Residue replacements in a minibinder against a Ralstonia Apea-like HEPN domain protein

The binder covered an extended strand near the C-terminus of an Apea-like HEPN domain-containing protein from Ralstonia, along with the loop leading into it, a neighboring strand and nearby helices. All structures, and every gain or loss in binding, came from computation and were not checked by measurement.

Target sequence: MPYYQAYSDFTAQEKSVSALYGMLALLEQDHRNTALLCPIVVFMAFSIESYVNTLGARAVPFWDAIERLQWRAKLEILHTTTGATPDWSRGPLQFASEVFRLRDRLAHGKPERVYGEKVLDGAEPWKMVFGEGLQPKWFKSITRDWVLDSRDRFRQMMTYLESLMGYDEGDHLLAATSSVLLVDEATTAPSDG

Starting 63-residue binder: MTEKEKRRKARARRVTRQQIAAHQQNLVDEGYTGPYRIEVAVKQLTDDITEVTVRVILLGKLQ

The predicted pose of the binder on its target:
């Protein structure tokens, strides 16, 4: 008896990219959404690394064994499979390095002591405690302007990966997949019934 | 082309249209109004099994 069987391949990459672009749109719509700055940086890293894993799974039969290597090592492997030489000093790979460095500090940072400048007696040193004066330089670099400028740099990185592996522009934007197996004729005897 | 092959192709075309319509309705239900691309792949896996895959790519997110 003929039947259908649907299935779907799930990817975390699709969810990370979708969340990233959703947050960028919200940030652009309302300047007061500054709570989104750090999550956007983290999800840029998630989106890059998960897409690297998606590409790796397509291209490298043993990718399951190396999926948990550091992001840079996996990118080196992908370049090797295509005969390309990565340029870490500029362009999209330099951007990826910036994003992953920030993600690592946000995810794994131990407490940091930040000293204000020494001030003369009679000044009010406690005023340096509030605001951005006593935050690390790496954290102060995560500004709304930097994050919004990073939208184009992120697109360039994803387009770079698409091109590196021979895919059309927009491959990282896959939002839904459905697959249906159309089984012609029953392959077993009819059941009692 | 055999009669069996004609029936397979007709069935695959029907299921393809149904899947596309379902994806389009889902985009409407989710409120997506931007540009998108639909990709279809039809493969004959065995004599008895045809695979129809439909992929939706949201092009509005490239902006």
């Amino acid at each position: 008896m003929p039947y259908y069987q649907a299935y779907s391949d799930f990817t975390a990459q699709e969810k990370s990219v979708s969340a990233l672009y959703g947050m960028l749109a919200l940030l652009e719509q309302d300047h007061r959404n500054t709570a989104l700055l750090c999550p956007i940086v983290v999800f840029m890293a998630f989106s890059i690394e998960s897409y690297v894993n998606t590409l790796g799974a397509r291209a490298v039969p043993f990718w399951d064994a190396i999926e948990r290597l550091q992001w840079r090592a996996k990118l080196e492997i992908l370049h090797t499979t295509t005969g390309a030489t990565p340029d870490w000093s500029r362009g999209p790979l330099q951007f990826a390095s910036e994003v992953f460095r920030l993600r690592d500090r946000l995810a794994h940072g131990k407490p940091e002591r930040v000293y204000g400048e020494k001030v003369l007696d009679g000044a009010e040193p406690w005023k340096m405690v509030f605001g951005e004066g006593l935050q690390p330089k790496w954290f102060k670099s995560i500004t709304r302007d930097w994050v919004l400028d990073s939208r184009d740099r992120f697109r360039q990185m994803m387009t770079y990966l698409e091109s590196l592996m021979g895919y059309d522009e927009g491959d990282h934007l896959l939002a839904a997949t459905s697959s249906v197996l159309l089984v012609d004729e029953a392959t077993t005897a009819p059941s009692d019934g | 082309m055999t009669e069996k092959e004609k029936r397979r192709k007709a069935r695959a075309r029907r299921v393809t249209r149904q899947q596309i319509a379902a994806h389009q309705q889902n985009l409407v239900d989710e409120g997506y109004t931007g540009p998108y691309r639909i990709e279809v792949a039809v493969k004959q896996l065995t004599d008895d099994i045809t695979e129809v895959t439909v992929r939706v790519i949201l092009l509005g997110k490239l902006q």

The binder's second strand paired with target residues 175–182 through backbone hydrogen bonds. Its first helix lay over target Tyr4, Val180 and Leu182, and its tail reached target Tyr21, Arg155 and Leu173. Each trial made replacements in the working design, meaning the best binder so far, and was compared with it.

(1) Leu58→Ala shortened a strand side chain that rested against target Ala175. Carrying it, the binder was predicted to bind much as before. Ala58 lost that packing but showed a backbone hydrogen bond with target Leu173, suggesting that the leucine contributed little.

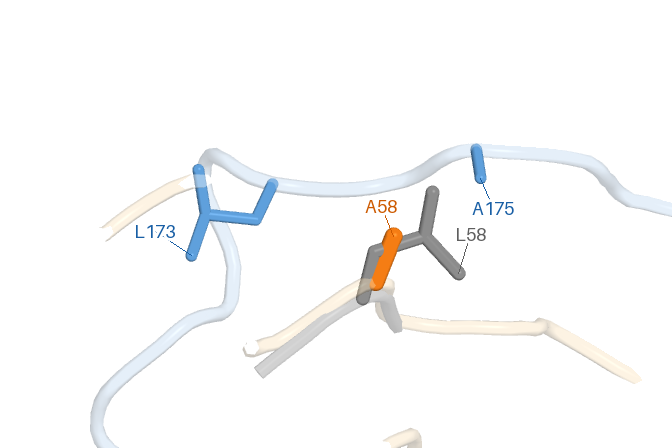
Leu58→Ala, with the old side chain gray, the new one orange, and target Leu173 and Ala175 blue. Each close-up shows one of several predicted models, with close polar atoms joined by dashes; the text follows the consensus of the predictions, so the two can differ.

(2) Arg55→Gln neutralized a strand residue that formed a salt bridge with target Asp171, touched target Leu174 and lay near the like charge of target Arg58. When this was modeled, the complex was destabilized. Gln55 only grazed target Ala176 and Thr177, so the lost contacts probably outweighed any relief of repulsion.

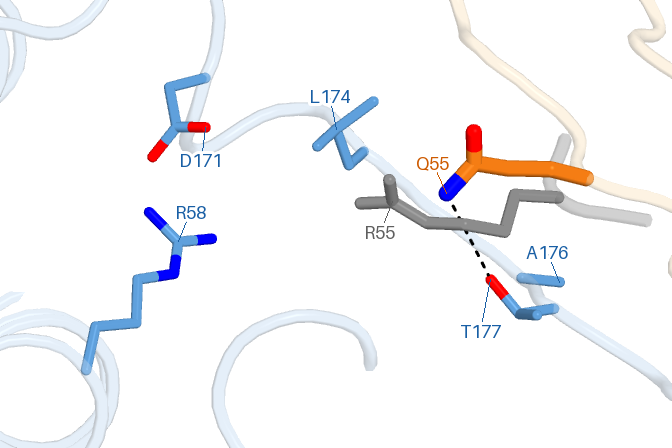
Arg55→Gln beside target Arg58, Asp171, Leu174, Ala176 and Thr177.

(3) Val15→Leu enlarged a helix residue nestled against target Tyr4, Val180 and Leu182. With it in place, predicted binding was about the same. Leu15 touched only target Val180, and binder Arg11 lost several contacts, at no evident cost.

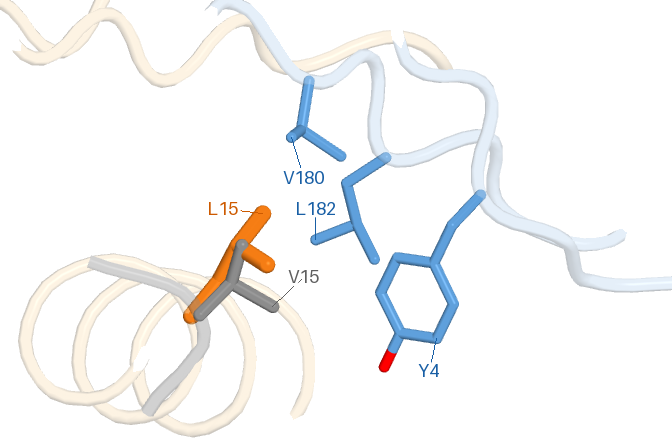
Val15→Leu beside target Tyr4, Val180 and Leu182.

(4) Asp48→Asn neutralized a loop residue whose backbone paired with target Asp184. Carrying it, the binder was expected to be no different in strength. Asn48 kept the pairing and added a hydrogen bond and packing with the same residue, apparently to little effect.

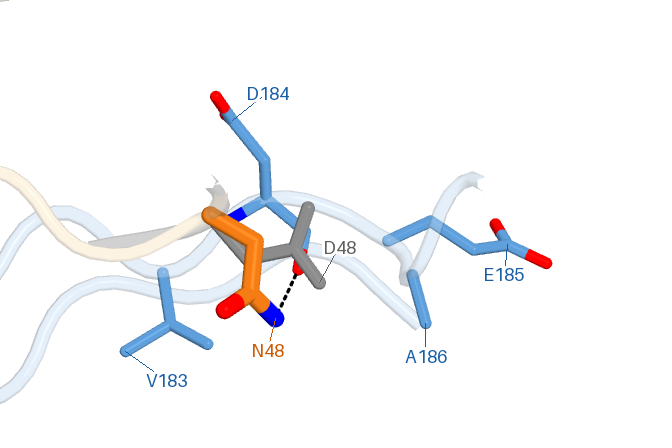
Asp48→Asn near target Asp184 and Glu185, with the old binder laid onto the new pose.

(5) Arg11→Ile changed a helix residue that hydrogen-bonded to the target backbone at Tyr3 and Val183 and lay against target Tyr4 and Leu182. When this was modeled, the complex was essentially unaffected. Ile11 kept the packing alone, while binder Val15 and Val52 each lost a contact. The arginine's hydrogen bonds therefore seemed dispensable.

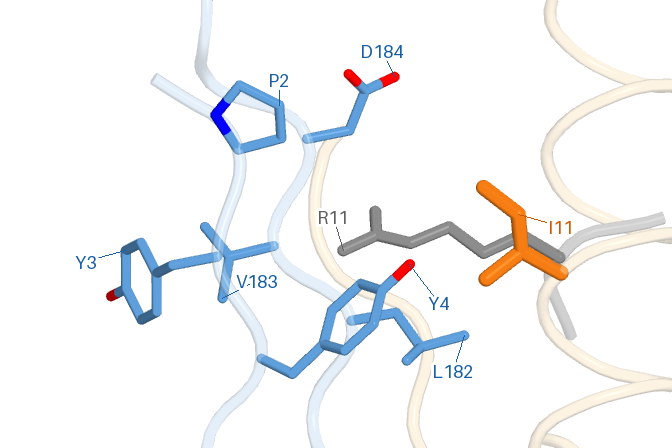
Arg11→Ile beside target Tyr3, Tyr4, Leu182 and Val183.

(6) Arg14→Met + Thr53→Tyr + Val54→Trp changed one helix and two strand residues, which hydrogen-bonded to target Tyr4, Ser179 and the Ser178 backbone, respectively. With these in place, predicted binding was far weaker. The binder could not be placed reliably. Two bulky rings may have disrupted strand pairing, but no single replacement could be blamed.

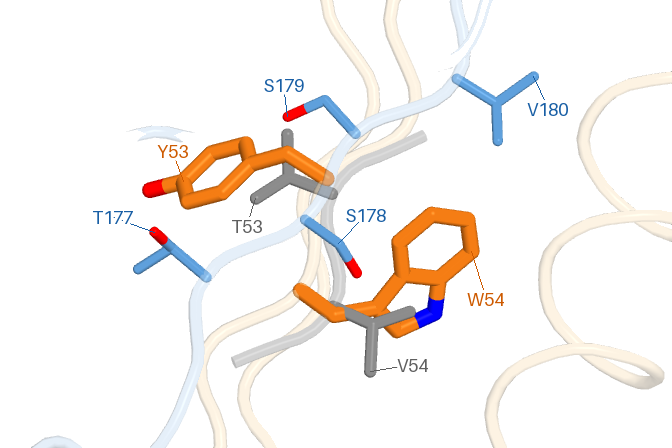
Thr53→Tyr + Val54→Trp beside target Thr177 through Val180.

(7) Arg11→Lys + Asp48→Asn + Gln63→Arg altered the helix contact with target Tyr4 and Leu182, the loop residue paired with target Asp184, and the last residue, whose backbone bonded to target Arg155. Carrying all three, the binder had about the same predicted affinity. Lys11 made only glancing contact, Asn48 kept its pairing and Arg63 found no lasting partner. Binder Arg14 and Thr50 also lost contacts, suggesting that these interactions were secondary.

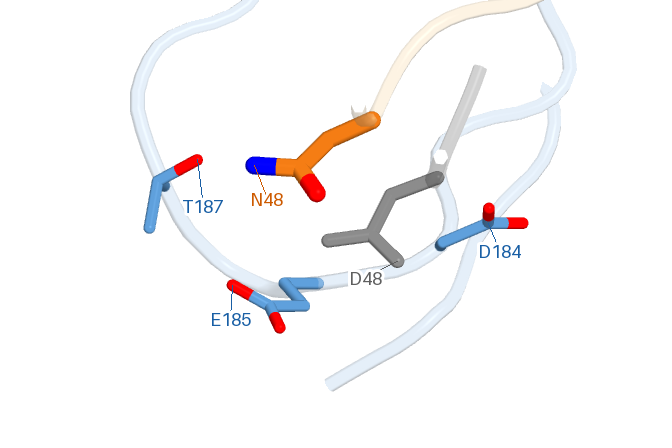
Asp48→Asn beside target Asp184, Glu185 and Thr187.

(8) Leu62→Asp put a charge on a tail residue that touched target Glu169 and Leu173 and bonded through its backbone to target Arg155. When this was modeled, the complex was stabilized, and the variant became the working design. Asp62 left target Glu169, packed against target Tyr21, Arg155 and Leu173, and added a salt bridge to that arginine. A carboxylate probably suited this basic neighbor better than a hydrocarbon did.

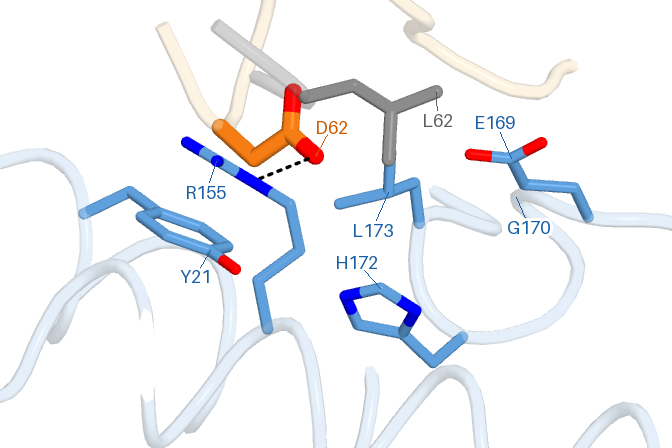
Leu62→Asp beside target Tyr21, Arg155, Glu169 and Leu173.

(9) Leu58→Arg changed a strand residue that touched target Ala175 and now paired with the backbone of target Leu173. With it in place, predicted binding was weaker. The arginine kept both contacts, but binder Asp62 lost its packing against target Tyr21 and Leu173 and its backbone bond to target Arg155. The cost may thus have come from unsettling the tail.

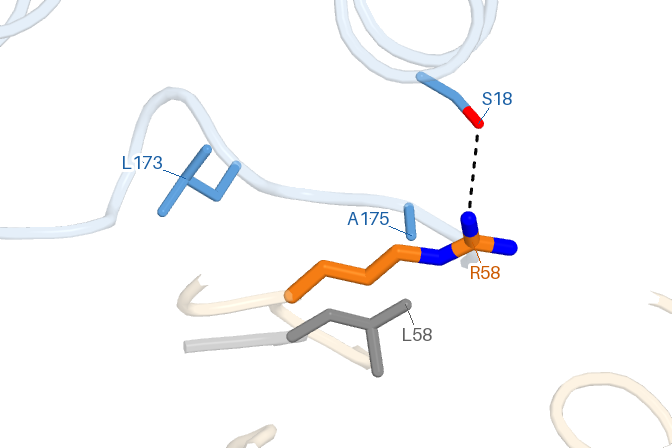
Leu58→Arg beside target Ser18, Leu173 and Ala175.

(10) Ile49→Gly + Glu51→Val + Thr53→Tyr altered one face of the strand, which covered target Leu181 and Val183 and hydrogen-bonded to target Tyr7 and Ser179. Carrying these, the binder was predicted to bind far more weakly. No dependable pose emerged. Glycine may have loosened the strand, and Thr53→Tyr was shared with trial 6, but neither was tested alone.

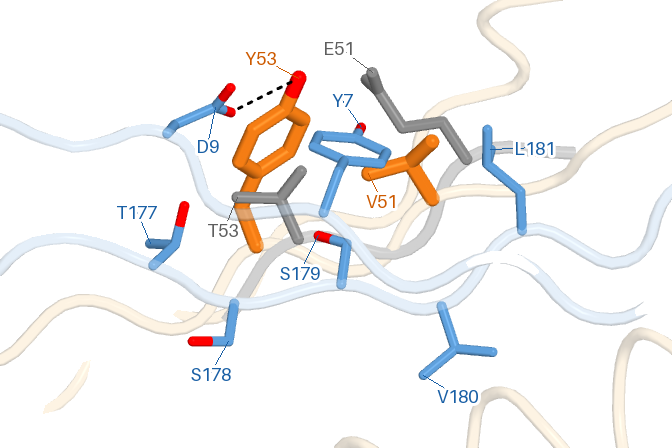
Glu51→Val + Thr53→Tyr beside target Tyr7, Ser179 and Leu181.

(11) Lys61→Tyr placed a ring at a tail position lying against target Ser18 and Tyr21. When this was modeled, the complex was about as stable as before. Tyr61 kept those contacts, hydrogen-bonded to target Ser18 and reached target Leu173. Binder Asp62 lost its salt bridge and its contact with that leucine, perhaps canceling the gain.

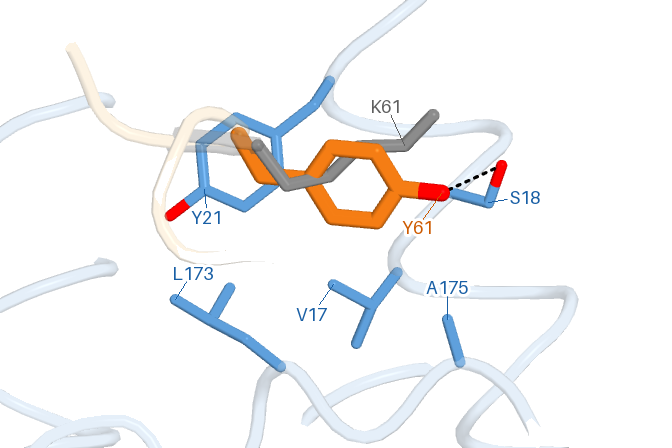
Lys61→Tyr beside target Ser18, Tyr21 and Leu173.

(12) Asp47→Glu + Ile57→Tyr + Lys61→Tyr changed a loop residue that brushed target Asp184, a strand residue on target Leu173 and Leu174, and the tail lysine against target Ser18 and Tyr21. With these in place, predicted binding was stronger, and all three entered the working design. Glu47 had no stable contact, Tyr57 covered both leucines plus target Asp171, and Tyr61 repeated its contacts from trial 11. An unfavorable approach of binder Glu39 to target Asp168 disappeared, as did that of binder Arg55 to target Arg58. Broader aromatic packing plausibly helped, although no replacement could be credited individually.

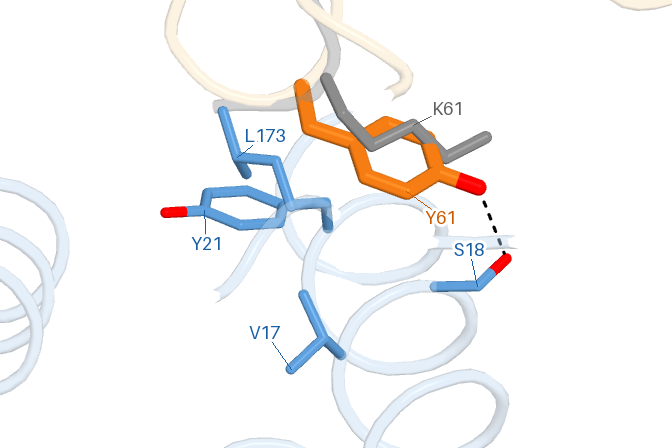
Lys61→Tyr beside target Val17, Ser18, Tyr21 and Leu173.

(13) Val52→Leu lengthened a strand residue paired with target Val180. Carrying it, the binder was expected to bind about equally well. Leu52 kept the backbone bond and added nothing, suggesting that the main chain mattered most here.

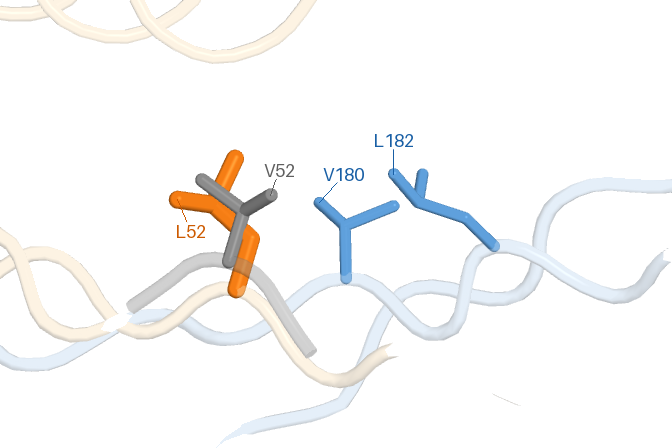
Val52→Leu beside target Val180 and Leu182.

(14) Leu58→Arg was tried again, with the leucine still touching target Ala175 and paired with target Leu173. When this was modeled, the complex was stabilized, and the replacement joined the working design. The arginine kept both contacts, while binder Asp62 lost its salt bridge, so the contacts did not explain the gain. The reversal from trial 9 implied a dependence on the replacements adopted in trial 12.

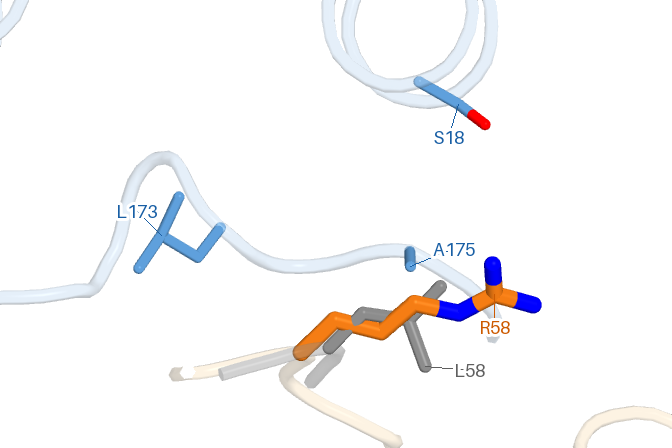
Leu58→Arg near target Ser18, Leu173 and Ala175.

(15) Arg14→Glu reversed the charge of a helix residue that by now only skimmed target Tyr4. With it in place, computed binding was about the same. Glu14 made no persistent contact, consistent with a peripheral position.

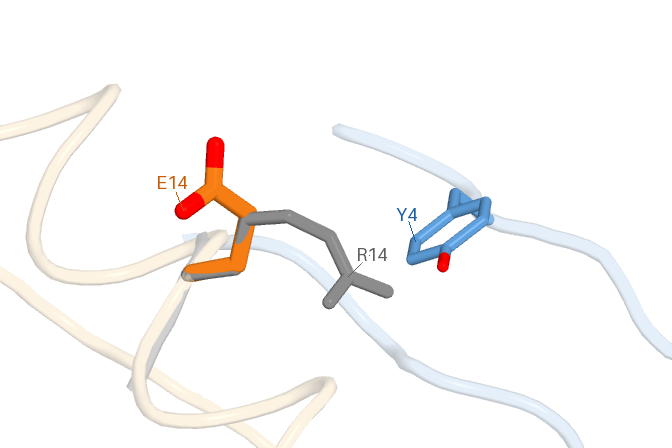
Arg14→Glu near target Tyr4.

(16) Tyr57→Arg exchanged the strand ring that covered target Asp171, Leu173 and Leu174. Carrying it, the binder was predicted to be far weaker. Arg57 gained a salt bridge with target Asp171 and hydrogen bonds to the target backbone at Gly170 and Asp171, but lost target Leu173. Isoleucine and tyrosine had both covered that leucine, suggesting that polar bonds, which compete with water, could not substitute for the packing.

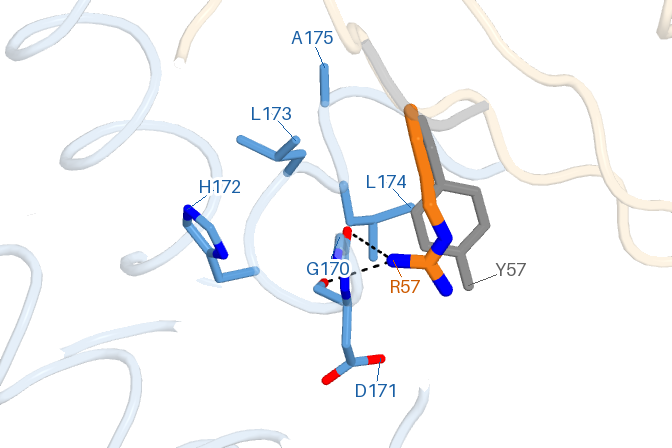
Tyr57→Arg beside target Gly170, Asp171, Leu173 and Leu174.

(17) Arg8→Met changed a helix residue in marginal contact with target Asp184. When this was modeled, the complex was largely unaffected. Met8 reached target Leu182, and binder Asp48 settled against target Asp184, which lost a salt bridge with binder Arg11. These changes may have balanced out.

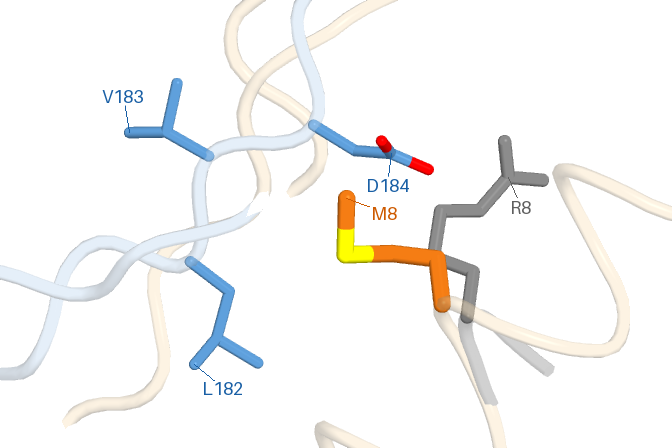
Arg8→Met beside target Leu182, Val183 and Asp184.

(18) Lys4→Arg + Glu51→Val + Val52→Ala changed a helix residue that scarcely reached target Asp184, a strand residue bonded to target Tyr7 and touching target Leu181, and its neighbor paired with target Val180. With these in place, predicted binding was about the same. Arg4 formed a salt bridge with target Asp184 and bonded to the target Glu185 backbone. Val51 kept only the packing, and Ala52 kept the pairing. Binder Arg11 lost its salt bridge and binder Ile49 its contact with target Leu181, possibly offsetting any gain.

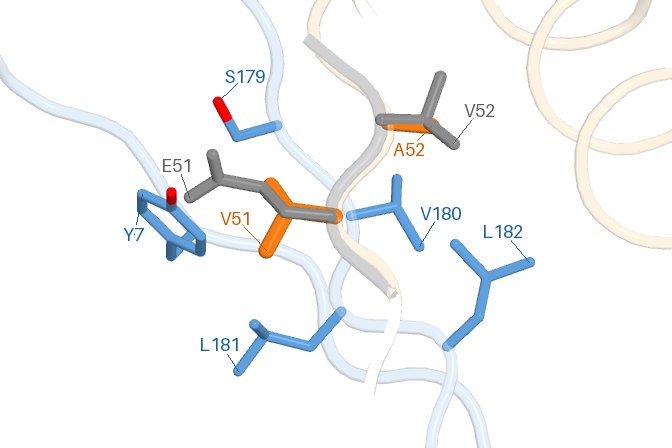
Glu51→Val + Val52→Ala beside target Tyr7, Val180 and Leu181.

The best design came from trial 14 and carried Asp47→Glu + Ile57→Tyr + Leu58→Arg + Lys61→Tyr + Leu62→Asp. It was predicted to bind far better than the starting binder, with a confidently modeled interface.

Final sequence: MTEKEKRRKARARRVTRQQIAAHQQNLVDEGYTGPYRIEVAVKQLTEDITEVTVRVYRLGYDQ

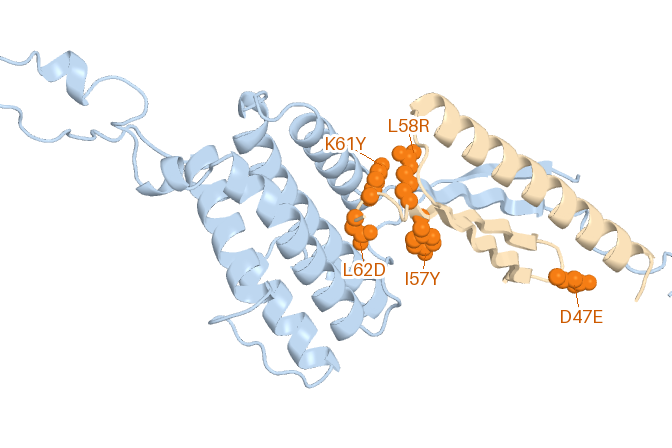
The final complex, with the target pale blue, the binder pale orange and side chains that differ from the start as orange spheres.

Overall, the predictions favored a binder strand paired with the target through the backbones of positions 50, 52, 54, 56 and 58, with binder Val15, Gln19 and His23 supporting it from the helix. The gains clustered at the strand's end and in the tail. There the models preferred a side chain at 57 that covered target Leu173 and Leu174, and aspartate at 62 near target Arg155. Tyrosine at 61 fitted against target Ser18 and Tyr21 but gave no gain alone, and arginine at 58 helped only in the binder already carrying Glu47, Tyr57 and Tyr61. Binder positions 8, 11, 14, 15, 48 and 52 tolerated the single replacements tried. The predictions argued against glutamine at 55, against trading packing for charge at 57, and against combined strand replacements that included tyrosine at 53 with either tryptophan at 54 or glycine at 49.